Shaping a nanobody against a PTS EIIA domain

The starting design is a 124-residue nanobody that rests all three CDR loops on a largely hydrophobic patch of its target, a PTS EIIA type-2 domain-containing protein from a Planctomycetota bacterium.

Target: MSTLADLILPQHVAWLETRSKSEALSQLLQRLSQSRAVKDEAALRNAVLAREVLMSTGIGYGVAVPHAKIPTVESFVVAIGISPDGIDYTSAIDDAPVRLVVMIAGPDRAQEGYLTLLSTLMRFIKSEKGKILSSTTPEDVARLGRRYPVDLPPGALPAQPRSA

Starting nanobody: QVQLVESGGGLVQPGGSLRLSCAASGFTLEYYNTAWFRQAPGKEREGVSWLYAFFGTTTYVDSVKDRFTISRHNANNTVYLQMNMLKPEDTAIYYCAAREILGGDRPEGTFSYWGQGTQVTVSS

Numbering runs sequentially along each chain. In CDR1, Y31 lies against the target helix bearing L115 and S119. CDR2 sets Y52, F54, F55 and T57 across that helix's far end and the neighboring loops, while CDR3 reaches the target's M55, H67 and M122 with R99, L102 and I101. Every structure and outcome here is computed, not measured. Each candidate is compared with the template, the best design so far.

The first candidate, F55W, is predicted to boost binding. Phenylalanine touches the target's I59, Y61, V63 and K126. Tryptophan stays against Y61 and V63 and adds hydrogen bonds to the target backbone at I59 and G60, plausibly because it combines an aromatic face with an NH donor. W55 joins the template.

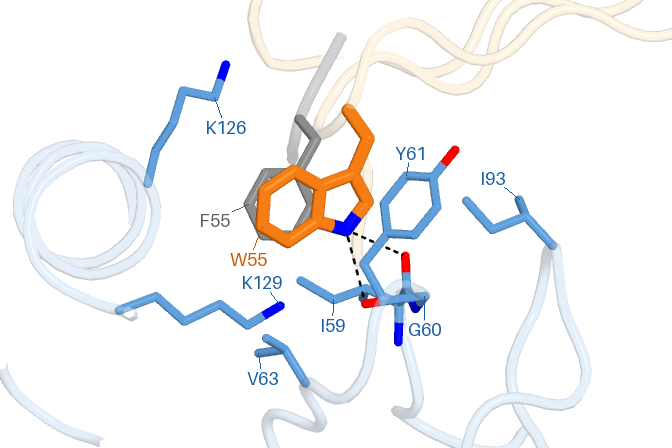
F55W near the target's I59, G60, Y61 and V63, with the old side chain gray, the new one orange and target residues blue. Here and below, any dashes link polar atoms that lie close in one sampled model; the description keeps to bonds found in a majority of the models.

Next door, F54L is predicted to diminish binding. Leucine keeps the target's I59 and M122 and the backbone hydrogen bond to K126, but loses I125, and the pose shifts. The smaller side chain may underfill this site.

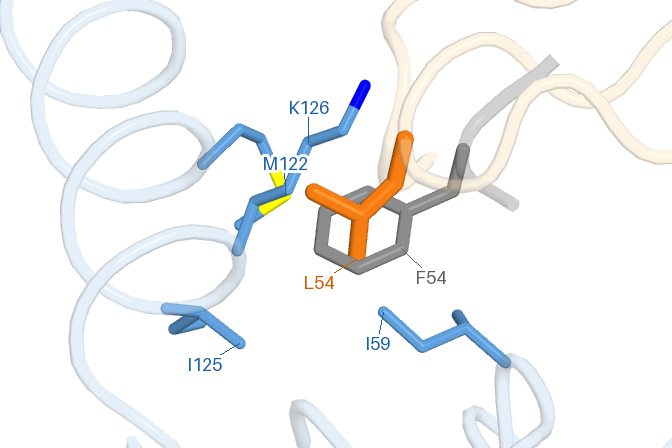
F54L among the target's I59, M122, I125 and K126.

Pairing F54D with G104Q sharply diminishes predicted binding. No reliable pose emerges, so the contacts offer no explanation. A charge among hydrophobic target residues could be costly, as could replacing the CDR3 glycine that hydrogen-bonds to the target's R51.

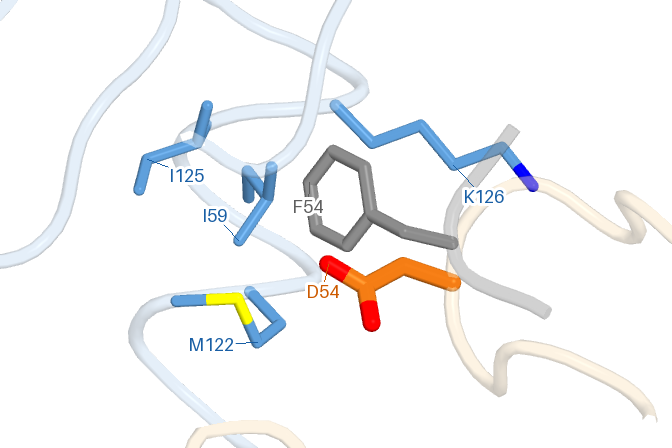
F54D with the target's I59, M122, I125 and K126.

In CDR1, Y31F is predicted to boost binding. Dropping the hydroxyl sacrifices a hydrogen bond to the target's S119, but the ring still meets S119 and M122 and now reaches L118. This helix face seems to value nonpolar contact over that bond. F31 is carried forward.

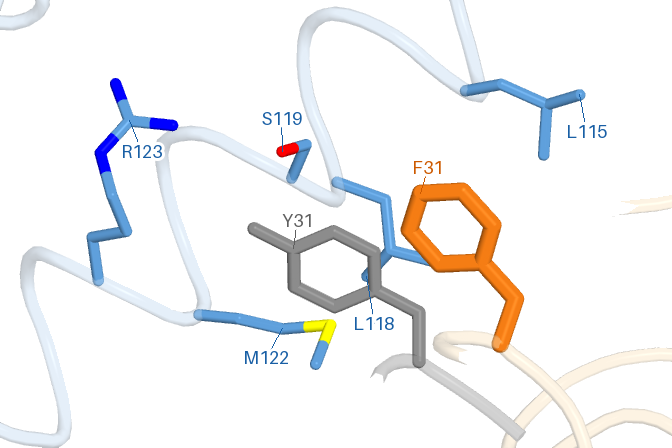
Y31F beside the target's L118, S119 and M122.

With Y52S, predicted binding diminishes. Tyrosine leans on the target's A92 and I93, whereas serine, probably too short, makes no lasting contact. The binder's T57 also loses its hydrogen bond to the target's Y61.

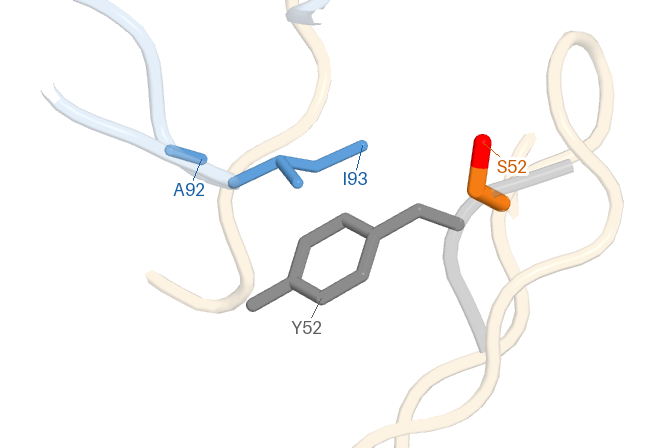
Y52S opposite the target's A92 and I93.

Y52F and F54G together are predicted to diminish binding greatly, and the complex cannot be modelled with confidence. Stripping away the ring that meets the target's I59, M122, I125 and K126 is a plausible cause, though neither change is tested alone.

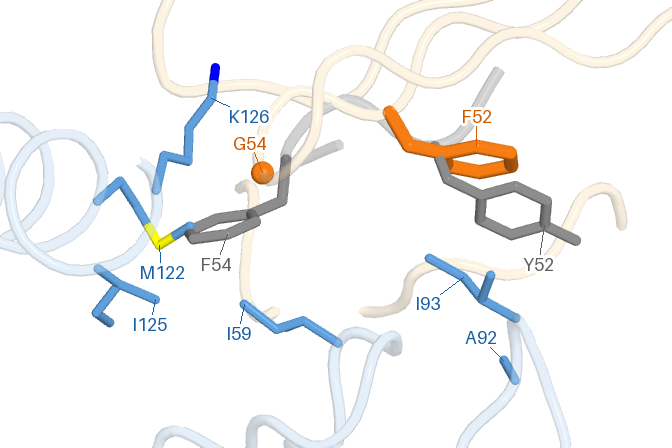
F54G and Y52F with the target's I59, A92, I93, M122 and I125.

The F31P candidate is predicted to diminish binding. Where phenylalanine lies against the target's L118, S119 and M122, proline only grazes the helix. The binder's E100 and I101 pick up contacts, apparently too little to offset losing the ring's packing and the hydrogen bond from binder T57.

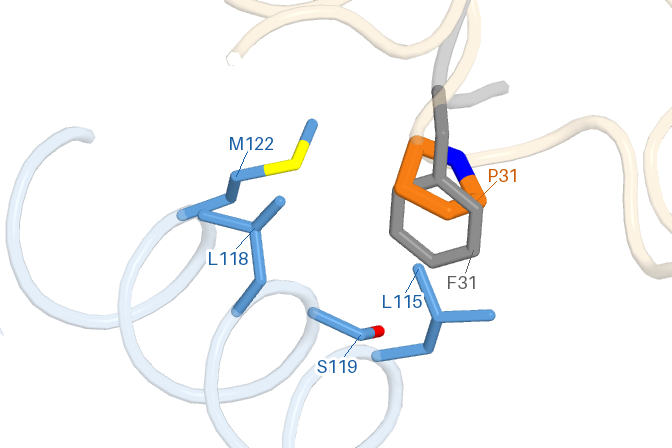
F31P facing the target's L115, L118, S119 and M122.

Combining F54I with L102V diminishes predicted binding. Isoleucine keeps the target's I59 and M122 but lets go of I125 and K126. Valine preserves leucine's contacts and adds packing and a backbone hydrogen bond with the target's H67, so the visible losses point more toward position 54.

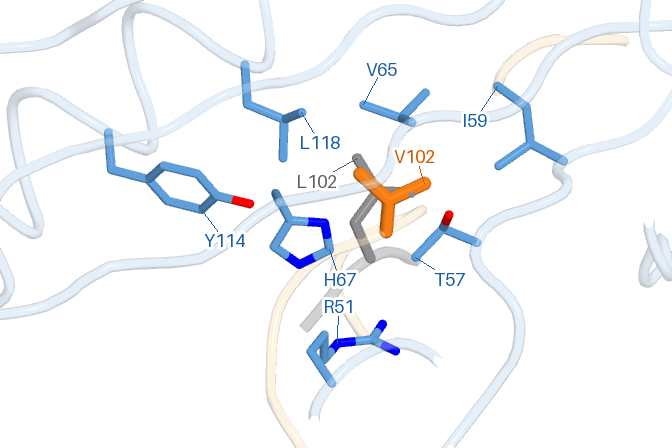
L102V near the target's R51, V65, H67 and L118.

T57D with G104P is predicted to diminish binding. Like threonine, aspartate hydrogen-bonds to the target's Y61 and touches I93, while proline, like glycine, only brushes the target's R51. These similar contacts do not explain the decline.

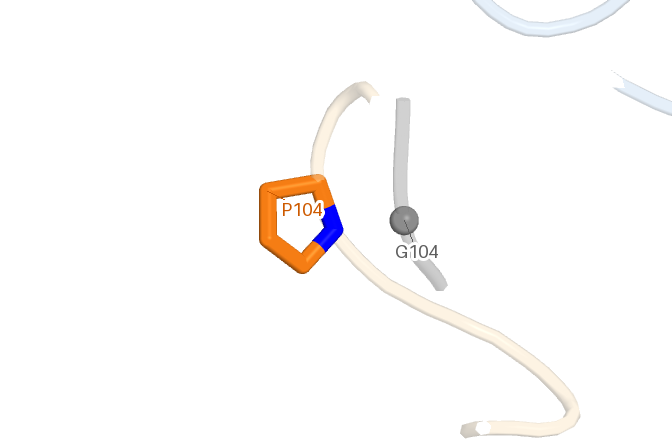
G104P, with the old binder laid onto the new pose and no target residue close enough to draw.

When G104P accompanies L102I, predicted binding diminishes. Isoleucine adds the target's T57 and H67 to leucine's packing partners, and proline settles against the target's M55, S56 and A92. However, position 102 loses its backbone hydrogen bond to the target's R51. That loss or a stiffer loop might outweigh the extra packing.

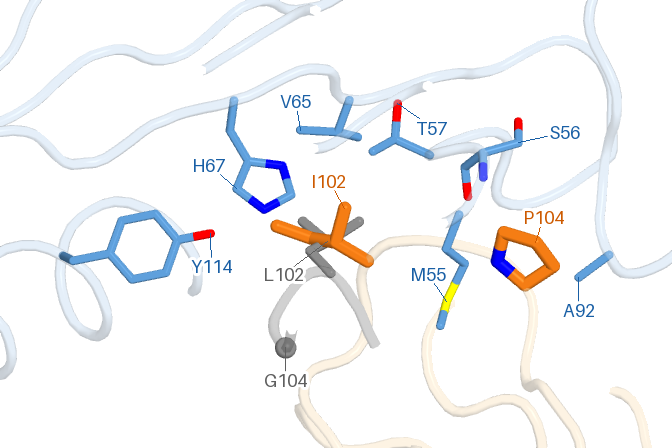
L102I and G104P near the target's M55, S56, V65, H67 and A92.

At the base of CDR3, R99Q is predicted to diminish binding. Arginine lies against the target's M55, which the shorter glutamine scarcely reaches, suggesting that length matters here. The binder's F54 also loses its packing against the target's K126.

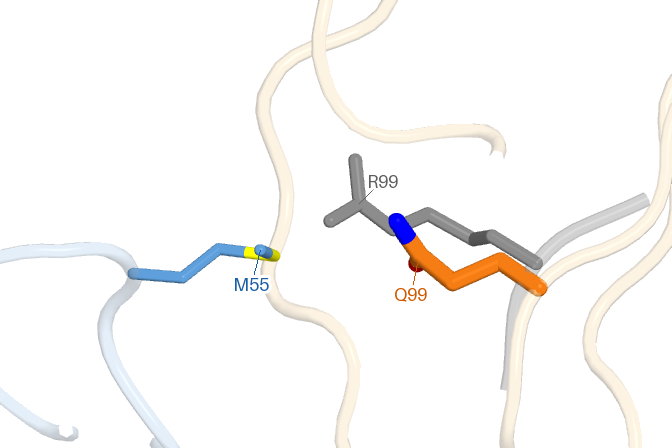
R99Q beside the target's M55.

On its own, F54I diminishes predicted binding. It again gives up the target's I125 and K126, including the backbone hydrogen bond, and the binder's F31 slips off the target's M122. As with leucine, a branched aliphatic side chain seems a poor substitute for the ring.

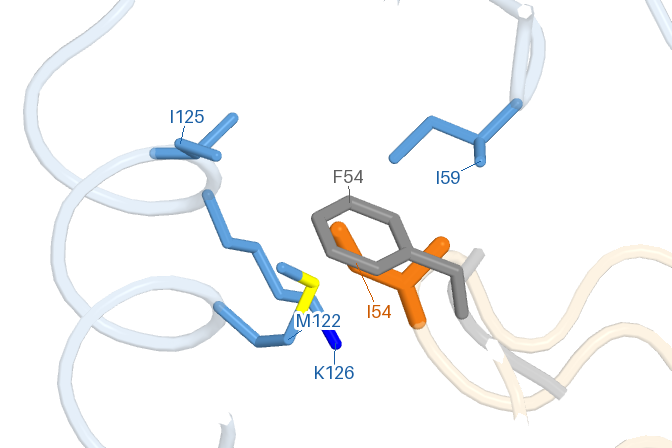
F54I among the target's I59, M122, I125 and K126.

E30R and E100D together are predicted to boost binding greatly. Position 30 goes from grazing the target's S119 to no stable contact, and position 100 from none to grazing the target's R51. The binder's D105 gains the target's M55, while F31 and W55 each lose an interaction. The contacts do not account for so large a gain, which may involve loop shape or overall charge. Both changes enter the template.

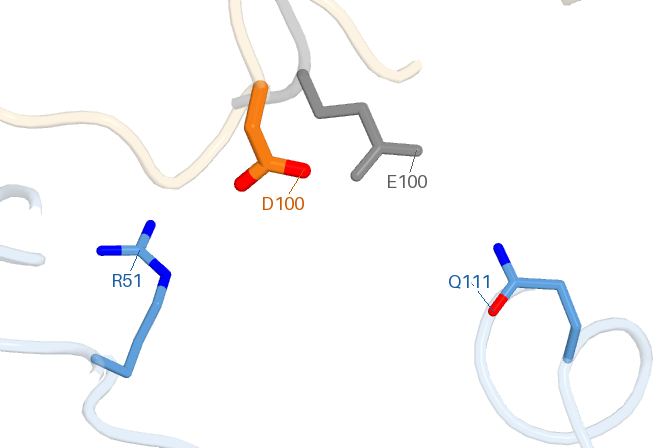
E100D near the target's R51 and Q111.

Following with D100G diminishes predicted binding. Aspartate's faint contact with the target's R51 disappears. An acid near that arginine may help, or glycine may leave the loop too flexible.

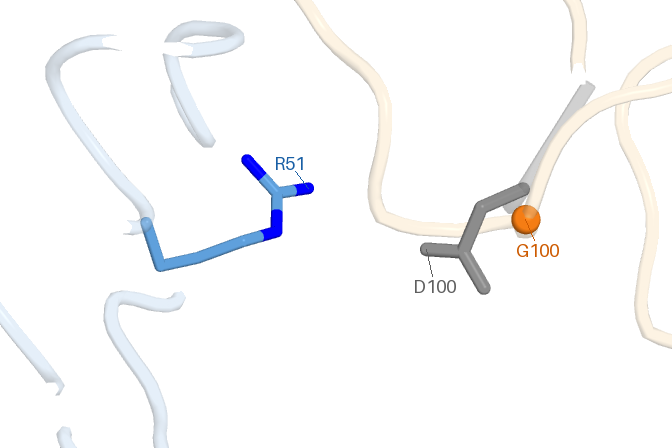
D100G near the target's R51.

The pair F31M and I101W is predicted to diminish binding sharply. Methionine trades the target's L115 for L118 and M122, and tryptophan spreads beyond isoleucine's partner M122 to I59, V65, L118 and L121, also hydrogen-bonding to the L118 backbone. Meanwhile the binder's T57 and G104 lose hydrogen bonds to the target's Y61 and A92, respectively. Added bulk may be unsettling the rest of the interface.

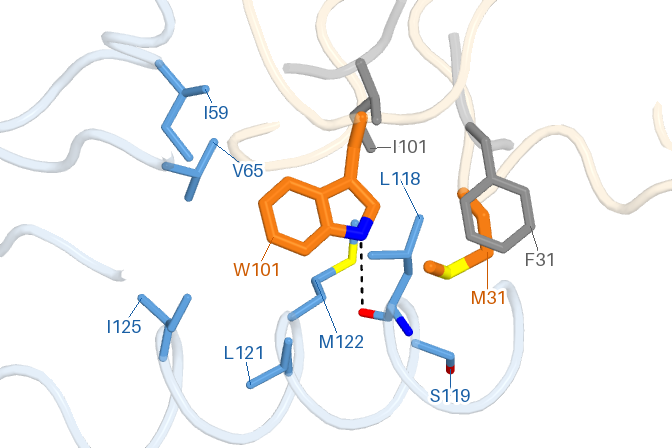
I101W and F31M against the target's I59, V65, L118, L121 and M122.

For F31I with A53L, predicted binding diminishes greatly. Isoleucine keeps the target's L115 but loses S119, and position 53 merely swaps a light touch on the target's M122 for one on K126. The binder's L102 loses its backbone hydrogen bond to the target's R51. Neither change can be singled out.

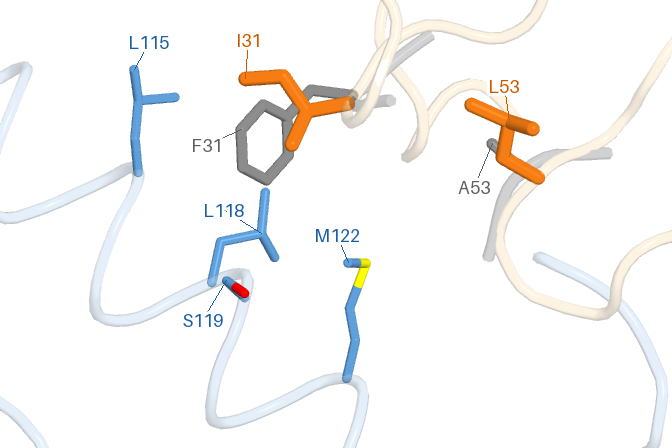
F31I and A53L by the target's L115, L118, S119 and M122.

In CDR2, G56D leaves predicted binding essentially unchanged. Glycine has no persistent contact, whereas aspartate forms a salt bridge with the target's K126. The attraction may only repay the cost of shedding water. The template keeps glycine.

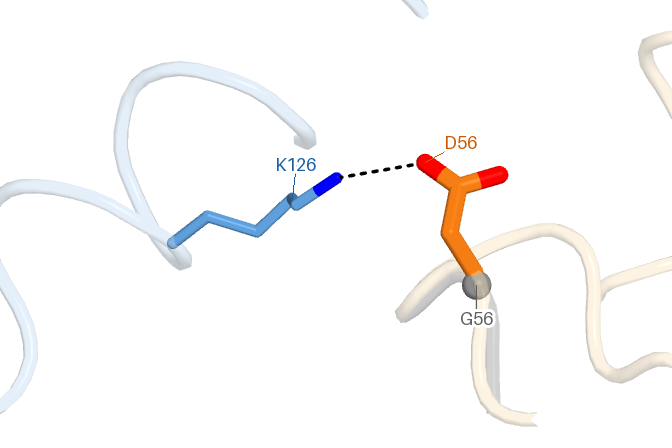
G56D beside the target's K126.

G104L is predicted to diminish binding greatly. In the current template, glycine makes backbone-to-backbone hydrogen bonds with the target's S56 and A92. Leucine instead meets the target's H67 and Y114, and the binder's D105 leaves the target's M55. Glycine probably permits a close approach that a bulky residue cannot.

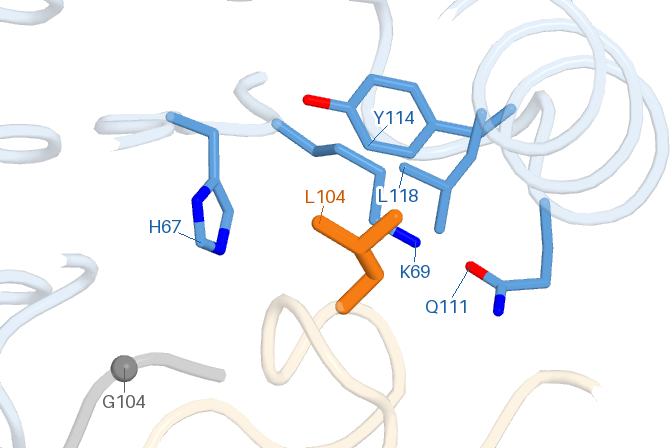
G104L near the target's H67 and Y114, with the old binder laid onto the new pose.

The best design overall carries E30R, Y31F, F55W and E100D. It has a confidently modelled interface and is predicted to bind far better than the start.

Final nanobody: QVQLVESGGGLVQPGGSLRLSCAASGFTLRFYNTAWFRQAPGKEREGVSWLYAFWGTTTYVDSVKDRFTISRHNANNTVYLQMNMLKPEDTAIYYCAARDILGGDRPEGTFSYWGQGTQVTVSS

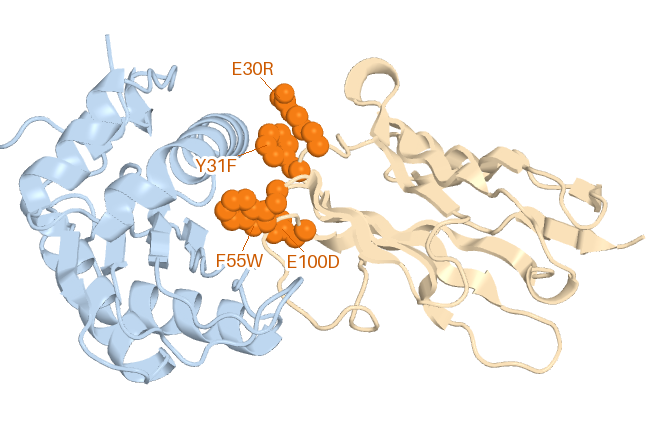
The final complex, with the target pale blue, the binder pale orange and side chains that differ from the start as orange spheres.

For this target, the predictions favor a binder with aromatic side chains at four positions: F31 on the helix at L115 and S119, Y52 over A92 and I93, F54 among I59, M122, I125 and K126, and W55 against Y61 and V63, hydrogen-bonding to the I59 backbone. The binder's T57 adds a hydrogen bond to the target's Y61. In CDR3, they favor a long R99 against the target's M55 and glycine at 104, with I101 and L102 supplying hydrophobic contact and L102's backbone bonding to the target's R51. R30 and D100 are favored as a pair, despite little direct contact.

The predictions argue against smaller or aliphatic replacements for F54, serine at 52, proline at 31, and giving up G104, as every candidate that does so fares worse. Extra packing or a new salt bridge is no guarantee of better predicted binding, especially when existing hydrogen bonds are lost along the way.